# Side-chain replacements in a nanobody designed against an HK97 gp10 family phage protein

The target was an HK97 gp10 family phage protein, or possibly one domain of it. Its site comprised an exposed strand edge, an adjoining loop and the hydrophobic faces of neighbouring helices.

Target sequence: MAKIKIGRLADEITSQLRKYSQVIADDVEQIMDDVTKEAVGRLKSKIQEVGLVQTGDYMRGWTRKRVPNGWVIHNKTEYRLAHLLEYGHATVDGGRVPGTPHIRPIEDWLEKEFEDRVEKAIKQ

Starting nanobody: EVQLVESGGGVVQPGGSLRLSCAASGFTISIYDMYWYRQAAGIERELIASISSDGGTEYVKSVKGRFTISRDNSENTMYLQMNSLRAEDTGLYYCAKDKYPAGGGIILQLRPEFYWGQGTLVTVSS

Backbone model:
Amino acid sequence: MAKIKIGRLADEITSQLRKYSQVIADDVEQIMDDVTKEAVGRLKSKIQEVGLVQTGDYMRGWTRKRVPNGWVIHNKTEYRLAHLLEYGHATVDGGRVPGTPHIRPIEDWLEKEFEDRVEKAIKQ
Amino acid sequence: EVQLVESGGGVVQPGGSLRLSCAASGFTISIYDMYWYRQAAGIERELIASISSDGGTEYVKSVKGRFTISRDNSENTMYLQMNSLRAEDTGLYYCAKDKYPAGGGIILQLRPEFYWGQGTLVTVSS
Repeated sequence: MAKIKIGRLADEITSQLRKYSQVIADDVEQIMDDVTKEAVGRLKSKIQEVGLVQTGDYMRGWTRKRVPNGWVIHNKTEYRLAHLLEYGHATVDGGRVPGTPHIRPIEDWLEKEFEDRVEKAIKQ
Repeated sequence: EVQLVESGGGVVQPGGSLRLSCAASGFTISIYDMYWYRQAAGIERELIASISSDGGTEYVKSVKGRFTISRDNSENTMYLQMNSLRAEDTGLYYCAKDKYPAGGGIILQLRPEFYWGQGTLVTVSS
């Protein structure tokens, strides 16, 4: 399962974040707040787009929670279902139900968007 | 209670091999990203290898091709096979687990939250 972890970003940005983390912490915190809020909205829209809205409970379960030094976007009630829907699963007869990507596109967007906004904030 | 217990460290000559184990309890390793770190004296811990919940592996350049991370979900144990050991591989080796399970979510943290083992010492000397 892919995660966005700042310690594996491009060396230059990672070095600048470590150097400036105490000085620009409020800007980085605001960026994290903004992009994760947007990511939840984009994820819900993606769920509707790809047809994973049967009762709405799955879509409504997506939210974010504050954690030390960041945010976690998660499904409050259907965590295990999210994995099966994203990656698919094997059937008992040896076949496979294919996955329906909806989380990974948002992860990719979030990683790039966070990186871009932090880089812009550091250059200003 | 989450516990990670490393074993398999020891003294070995340059060019030798060791296999480290990380026995996990209190959680199921298959749904977490797991890591090996090492710490030489007077230096901060450095990441050397990772295995994601879906089985993907990553290595830093200094160990790539020499070390292999793996896990056995039925034994709830992660491994690090270390081959072609060098003097600079000497250090205290730790396994680590993310606090949050992988799979079906997105984590954005400036510093990850880990649970750590106590470490196992690897000494590479002639």

All structures and binding outcomes described here came from computation, not from experiment. Residues were numbered sequentially along each chain, without an antibody numbering scheme.

In the starting model, Ile106, Leu108 and Leu110 of the binder's CDR3 loop formed backbone hydrogen bonds with target Ile73, Trp71 and Asn69, respectively, while their side chains met the helices. Each mutant was made from, and compared with, the best design so far, called the reference.

## The helical pocket and the N-terminal segment

Mutant 1 changed serine 52 to phenylalanine in CDR2 and leucine 108 to phenylalanine in CDR3, and was predicted to improve binding. Binder Phe108 kept the leucine's backbone bond and its contacts with target Met32, Thr36 and Phe114, and also reached target Ile6, Val35 and Leu110. Position 52, previously without a stable partner, lay against target Lys3 and Lys5. Either ring may have helped by burying more surface, and both were carried forward.

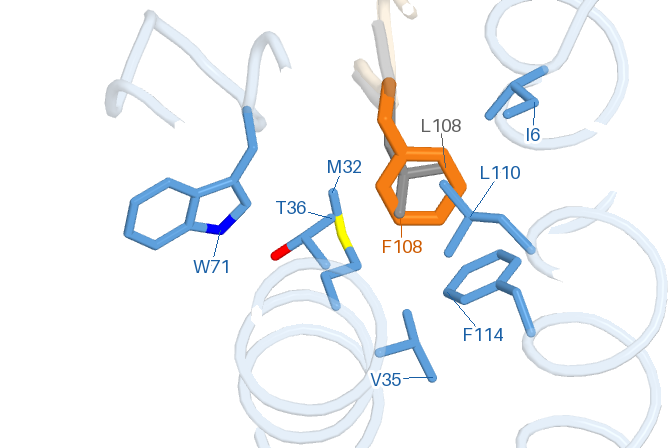
Leucine 108 to phenylalanine, with the old side chain gray, the new one orange and target residues, including Met32, Thr36 and Phe114, blue. Dashes in these pictures mark polar contacts in a single prediction; some don't hold up in repeat predictions, and the text doesn't count them.

Replacing tyrosine 35 with threonine in CDR1 and aspartate 54 with arginine in CDR2 left predicted binding essentially unchanged. The tyrosine had only grazed target Arg8. In a shifted pose, position 54 traded salt bridges with target Lys3 and Arg104 for one with Glu107, while lying near the like charge of Arg104. Gains and losses may have cancelled, and the reference was retained.

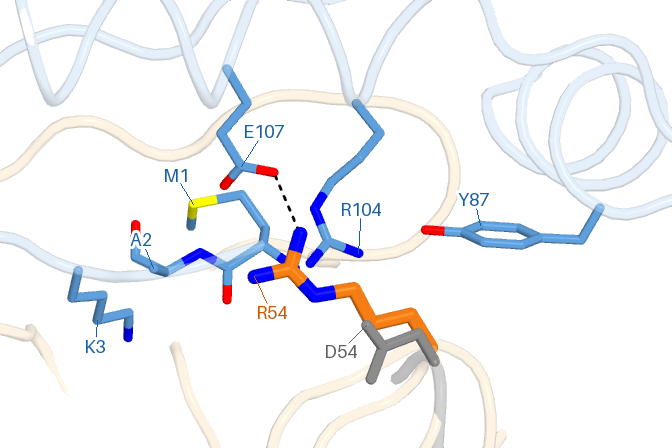
Aspartate 54 to arginine, near target Lys3, Tyr87, Arg104 and Glu107.

## The strand edge and its surroundings

The CDR3 replacements alanine 102 to leucine and glutamate 113 to serine were expected to hurt. Binder Leu102 reached target Val72 and His74, whereas Ser113 lost the glutamate's contact with target Pro68. The added packing apparently did not compensate, although the leucine may have carried its own cost.

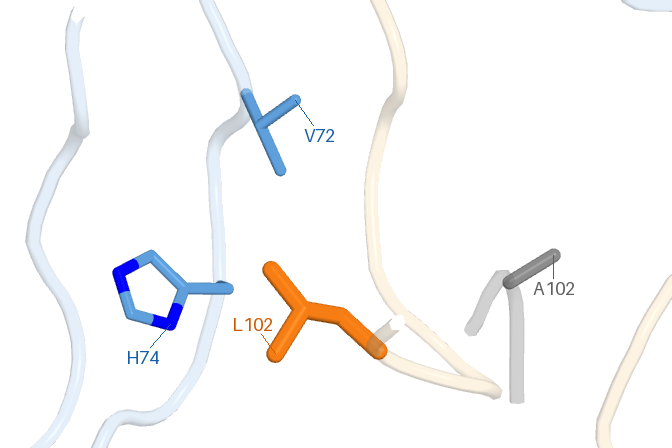
Alanine 102 to leucine beside target Val72 and His74, with the old binder laid onto the new pose.

With glycine 104 to tryptophan and isoleucine 107 to tryptophan, both in CDR3, the modelled interface deteriorated sharply. The original residues had made only glancing contacts, the glycine near target Trp62 and His83 and the isoleucine near Trp71 and Val72. The mutant could not be placed reliably, so crowding or lost glycine flexibility remained conjecture. Sparse contact need not mean room for a large ring.

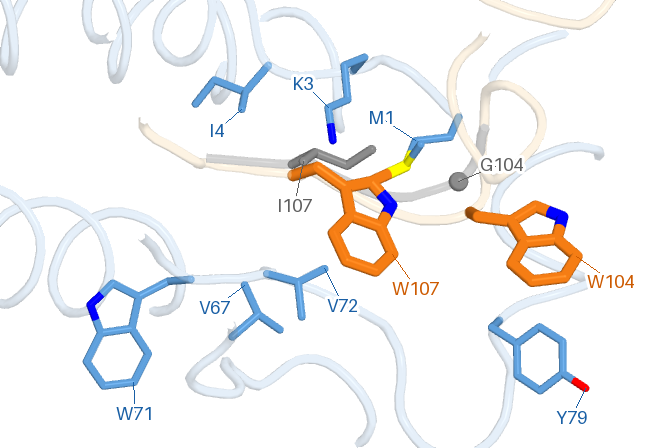
Isoleucine 107 to tryptophan and glycine 104 to tryptophan, with target Lys3, Trp71, Val72 and Tyr79.

Mutant 5, carrying phenylalanine 52 to aspartate and phenylalanine 108 to isoleucine, was predicted to weaken binding. Binder Asp52 only brushed target Lys5, and Ile108 kept its backbone bond but lost target Ile6, Val35, Thr36 and Leu110. The binder shifted, and its Asp98 gained a salt bridge with target Lys3, which seemingly could not make up for the lost aromatic packing.

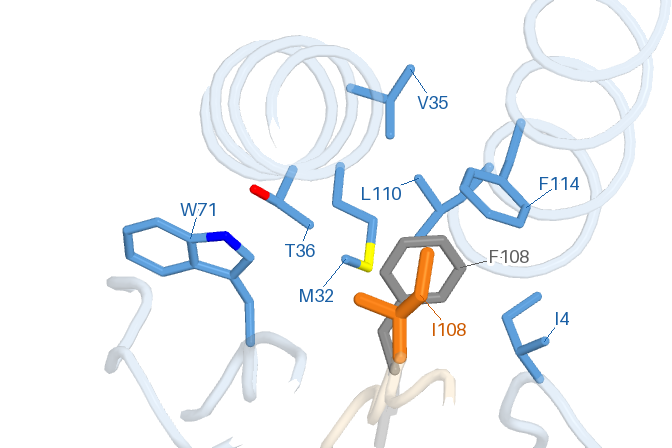
Phenylalanine 108 to isoleucine, among target Met32, Trp71 and Phe114.

Glutamate 113 to isoleucine and phenylalanine 114 to aspartate, late in CDR3, were together predicted to be very harmful. No dependable complex emerged. In the reference, the glutamate rested on target Pro68, while the binder's Phe114 had no lasting target contact and may instead have supported the loop's shape.

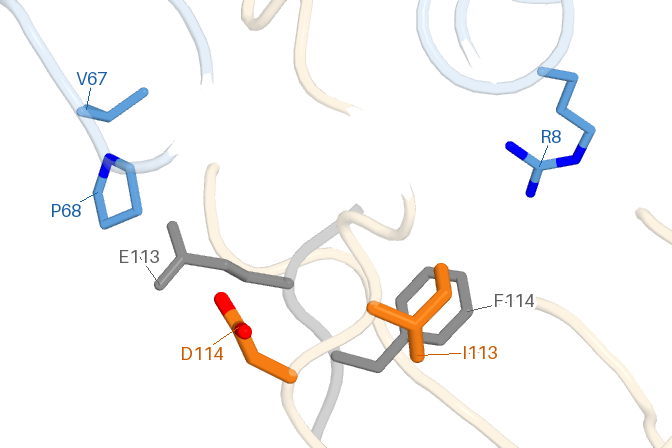
Glutamate 113 to isoleucine and phenylalanine 114 to aspartate, laid onto the earlier pose near target Arg8, Val67 and Pro68.

Mutant 7 combined glutamate 58 to alanine in CDR2 with isoleucine 107 to valine, a pair predicted to be harmless. The alanine gave up a contact with target Ala2, and the valine skimmed target Trp71 and Val72 much as the isoleucine had. The trimmed atoms probably contributed little, and the reference stayed in place.

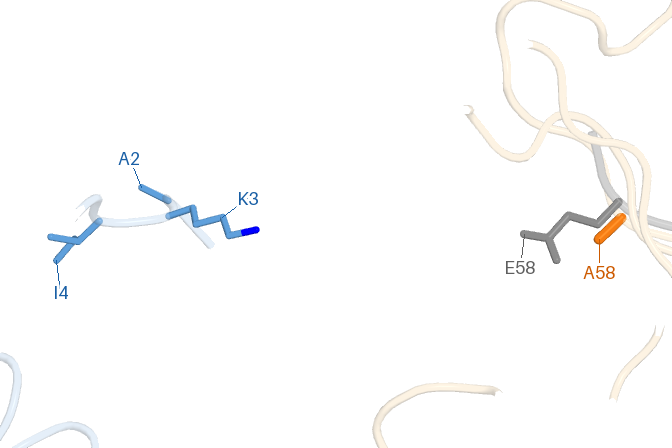
Glutamate 58 to alanine, beside target Ala2, Lys3 and Ile4.

## The hydrophobic groove and its rim

Tyrosine 100 to isoleucine with isoleucine 106 to glutamate, both in CDR3, was predicted to impair binding severely. The tyrosine had covered target Lys65, Val67 and Val72, and the isoleucine had nestled among target Ile73, Ile103, Ile106 and Glu107. The mutant's placement was uncertain, but a carboxylate among hydrocarbon side chains and beside another acid would plausibly be costly.

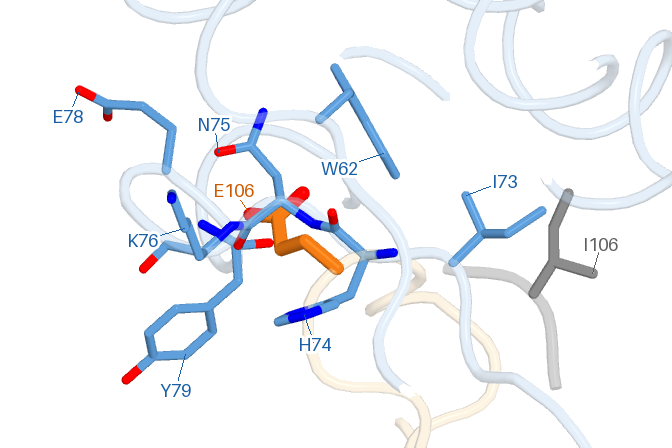
Isoleucine 106 to glutamate, laid onto the earlier pose with target Trp62, Ile73, His74 and Tyr79.

Changing phenylalanine 108 to tryptophan and leucine 110 to phenylalanine was expected to hurt greatly, and yielded no trustworthy arrangement of the chains. Both original residues touched target Met32, and the leucine also met Ala10 and Val28. Enlarging these neighbours together may have overfilled the groove.

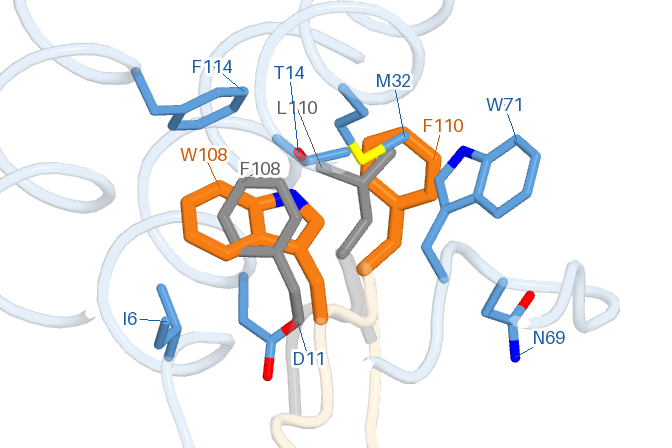
Phenylalanine 108 to tryptophan and leucine 110 to phenylalanine, with target Met32, Asn69, Trp71 and Phe114.

In mutant 10, with glycine 104 to aspartate and leucine 110 to arginine, the modelled interface improved. Binder Arg110 preserved the backbone bond to target Asn69 and the packing against Val28 and Met32, and added a salt bridge with Glu29. Its long aliphatic stem could stand in for leucine while its charged tip reached the acid. Binder Asp104 made only light contacts, so the arginine was the likelier contributor, although neither was tested alone. Both entered the reference.

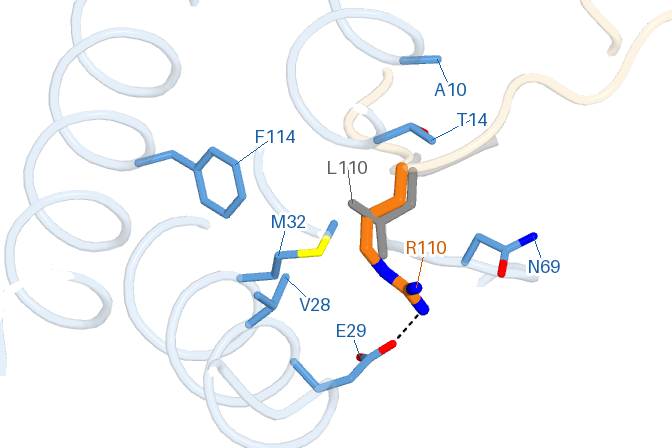
Leucine 110 to arginine, near target Val28, Glu29, Met32 and Asn69.

Isoleucine 106 to tryptophan, paired with phenylalanine 108 to leucine, was predicted to weaken binding substantially. No reliable model showed the new contacts. Leucine 108 had been accommodated in the starting design, so suspicion fell mainly on the tryptophan, perhaps too bulky for the space by target Ile73 and Ile103.

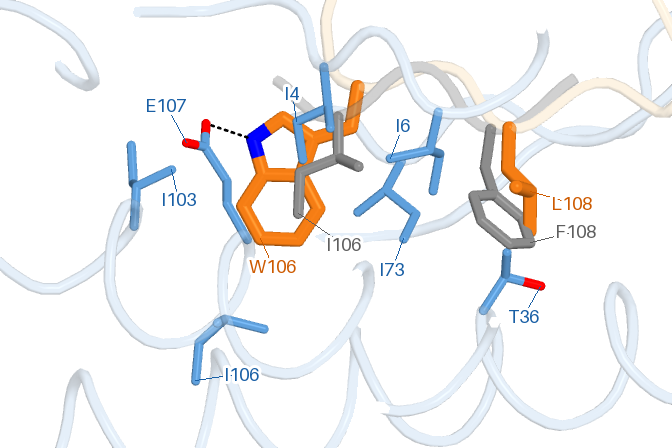
Isoleucine 106 to tryptophan and phenylalanine 108 to leucine, with target Thr36, Ile73, Ile103 and Glu107.

## The CDR1 and CDR2 flank and the CDR3 aromatics

Mutant 12 carried phenylalanine 52 to aspartate and tyrosine 100 to leucine, and its modelled interface deteriorated markedly. Position 52 let go of target Lys5, and Leu100 kept target Val67 but lost Val72. As the binder moved, its Ile31 and Asp54 also parted from target His83 and Tyr87. CDR3 gained some packing elsewhere, apparently too little to offset these losses.

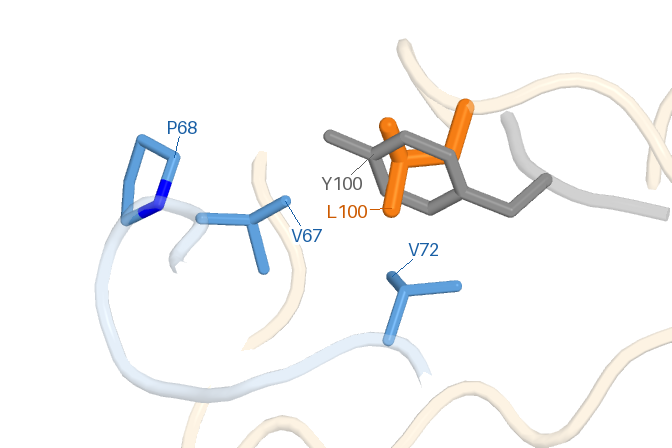
Tyrosine 100 to leucine, beside target Val67, Pro68 and Val72.

Glycine 56 to isoleucine in CDR2, together with phenylalanine 108 to tyrosine, was predicted to be strongly harmful. The glycine had no persistent target partner, and the mutant's position remained unresolved. The tyrosine may have buried an unsatisfied hydroxyl in the largely nonpolar pocket, or the branched isoleucine may have strained CDR2.

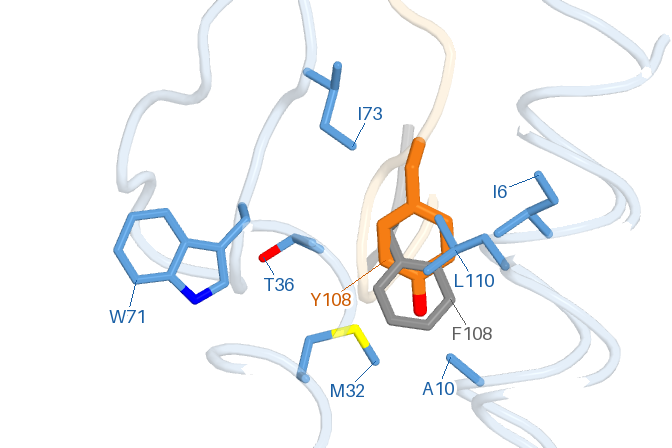
Phenylalanine 108 to tyrosine, among target Met32, Thr36, Trp71 and Leu110.

The combination of isoleucine 31 to aspartate in CDR1 and phenylalanine 52 to serine was expected to hurt considerably. Position 31 lost its packing against target His83. Position 52 exchanged its contact with target Lys5 for a hydrogen bond to the backbone of Met1, suggesting that small polar groups were a poor substitute for nonpolar surface on this flank.

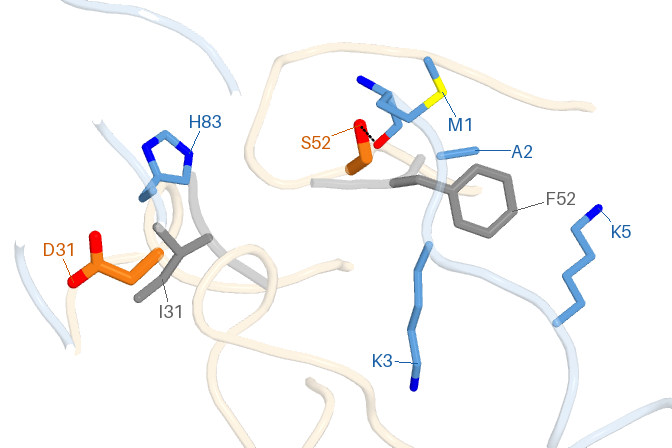
Phenylalanine 52 to serine and isoleucine 31 to aspartate, with target Met1, Lys5 and His83.

Mutant 15, with glutamate 58 to glutamine and tyrosine 100 to threonine, was predicted to impair binding greatly, and gave no credible complex. The glutamate had no stable target contact in this reference, and alanine had been tolerated there earlier. The more probable cause was that the short threonine could not span target Val67 and Val72 as the ring had.

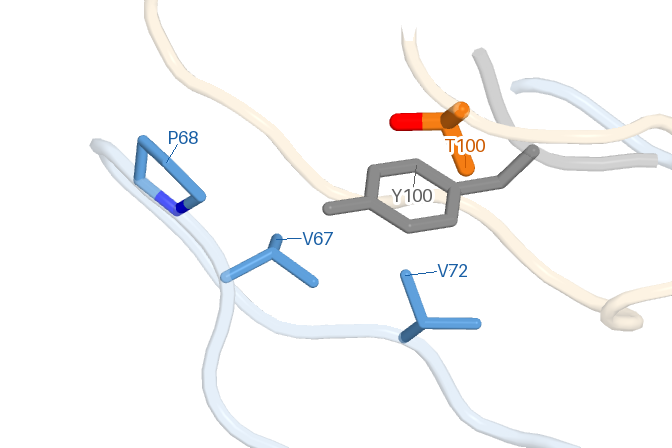
Tyrosine 100 to threonine, near target Val67, Pro68 and Val72.

The CDR2 replacements serine 53 to proline and glycine 56 to serine were predicted to strengthen binding. Binder Ser53 had only grazed target His83 and Arg104, whereas the proline settled against Tyr87. Ser56, like the glycine, found no consistent partner. Proline often packs well on aromatic rings and may also have stiffened the loop, though its effect was not isolated. Both replacements were kept.

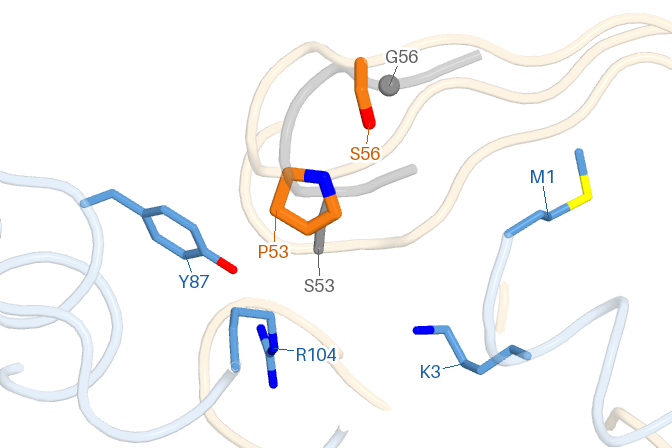
Serine 53 to proline and glycine 56 to serine, with target Met1, Lys3, Tyr87 and Arg104.

## The interface as a whole

Mutant 16 was the best design, with predicted binding far better than at the start. It had acquired Phe52, Pro53, Ser56, Asp104, Phe108 and Arg110. In its confidently modelled interface, binder Asp104 hydrogen-bonded to target His83, and the backbones of Ala102 and Gly105 to target Arg104.

Final nanobody: EVQLVESGGGVVQPGGSLRLSCAASGFTISIYDMYWYRQAAGIERELIASIFPDGSTEYVKSVKGRFTISRDNSENTMYLQMNSLRAEDTGLYYCAKDKYPAGDGIIFQRRPEFYWGQGTLVTVSS

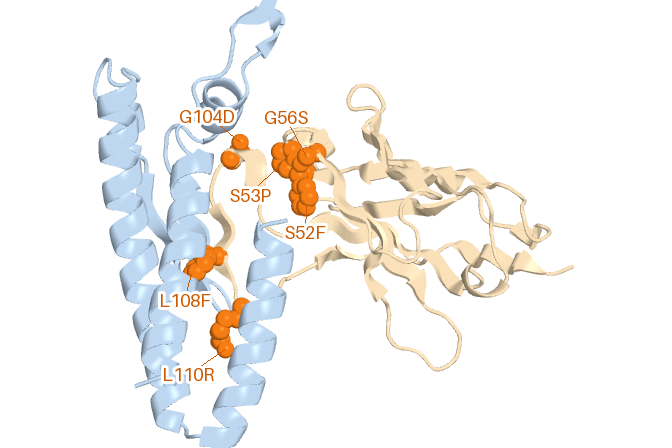
The final complex, with the target pale blue, the binder pale orange and side chains that differ from the start as orange spheres.

The predictions favored a CDR3 whose backbone paired with the target's strand edge, presenting isoleucine at 106, phenylalanine at 108 and, at 110, an arginine able both to pack and to reach target Glu29. They also favored tyrosine at binder position 100, over target Val67 and Val72, and nonpolar side chains at 31, 52 and 53, although Phe52 was not among the final model's contacts. Binder Gln109 and Glu113 lined the target loop around Pro68, while positions 58 and 107 tolerated trimming.

Because replacements came in pairs, individual preferences remained inferences. With that caveat, the predictions favored avoiding an acid or a large ring at 106, tyrosine or tryptophan at 108, tryptophans at 104 and 107, phenylalanine at 110, smaller side chains at 52 and 100, and changes to the binder's Glu113 and Phe114.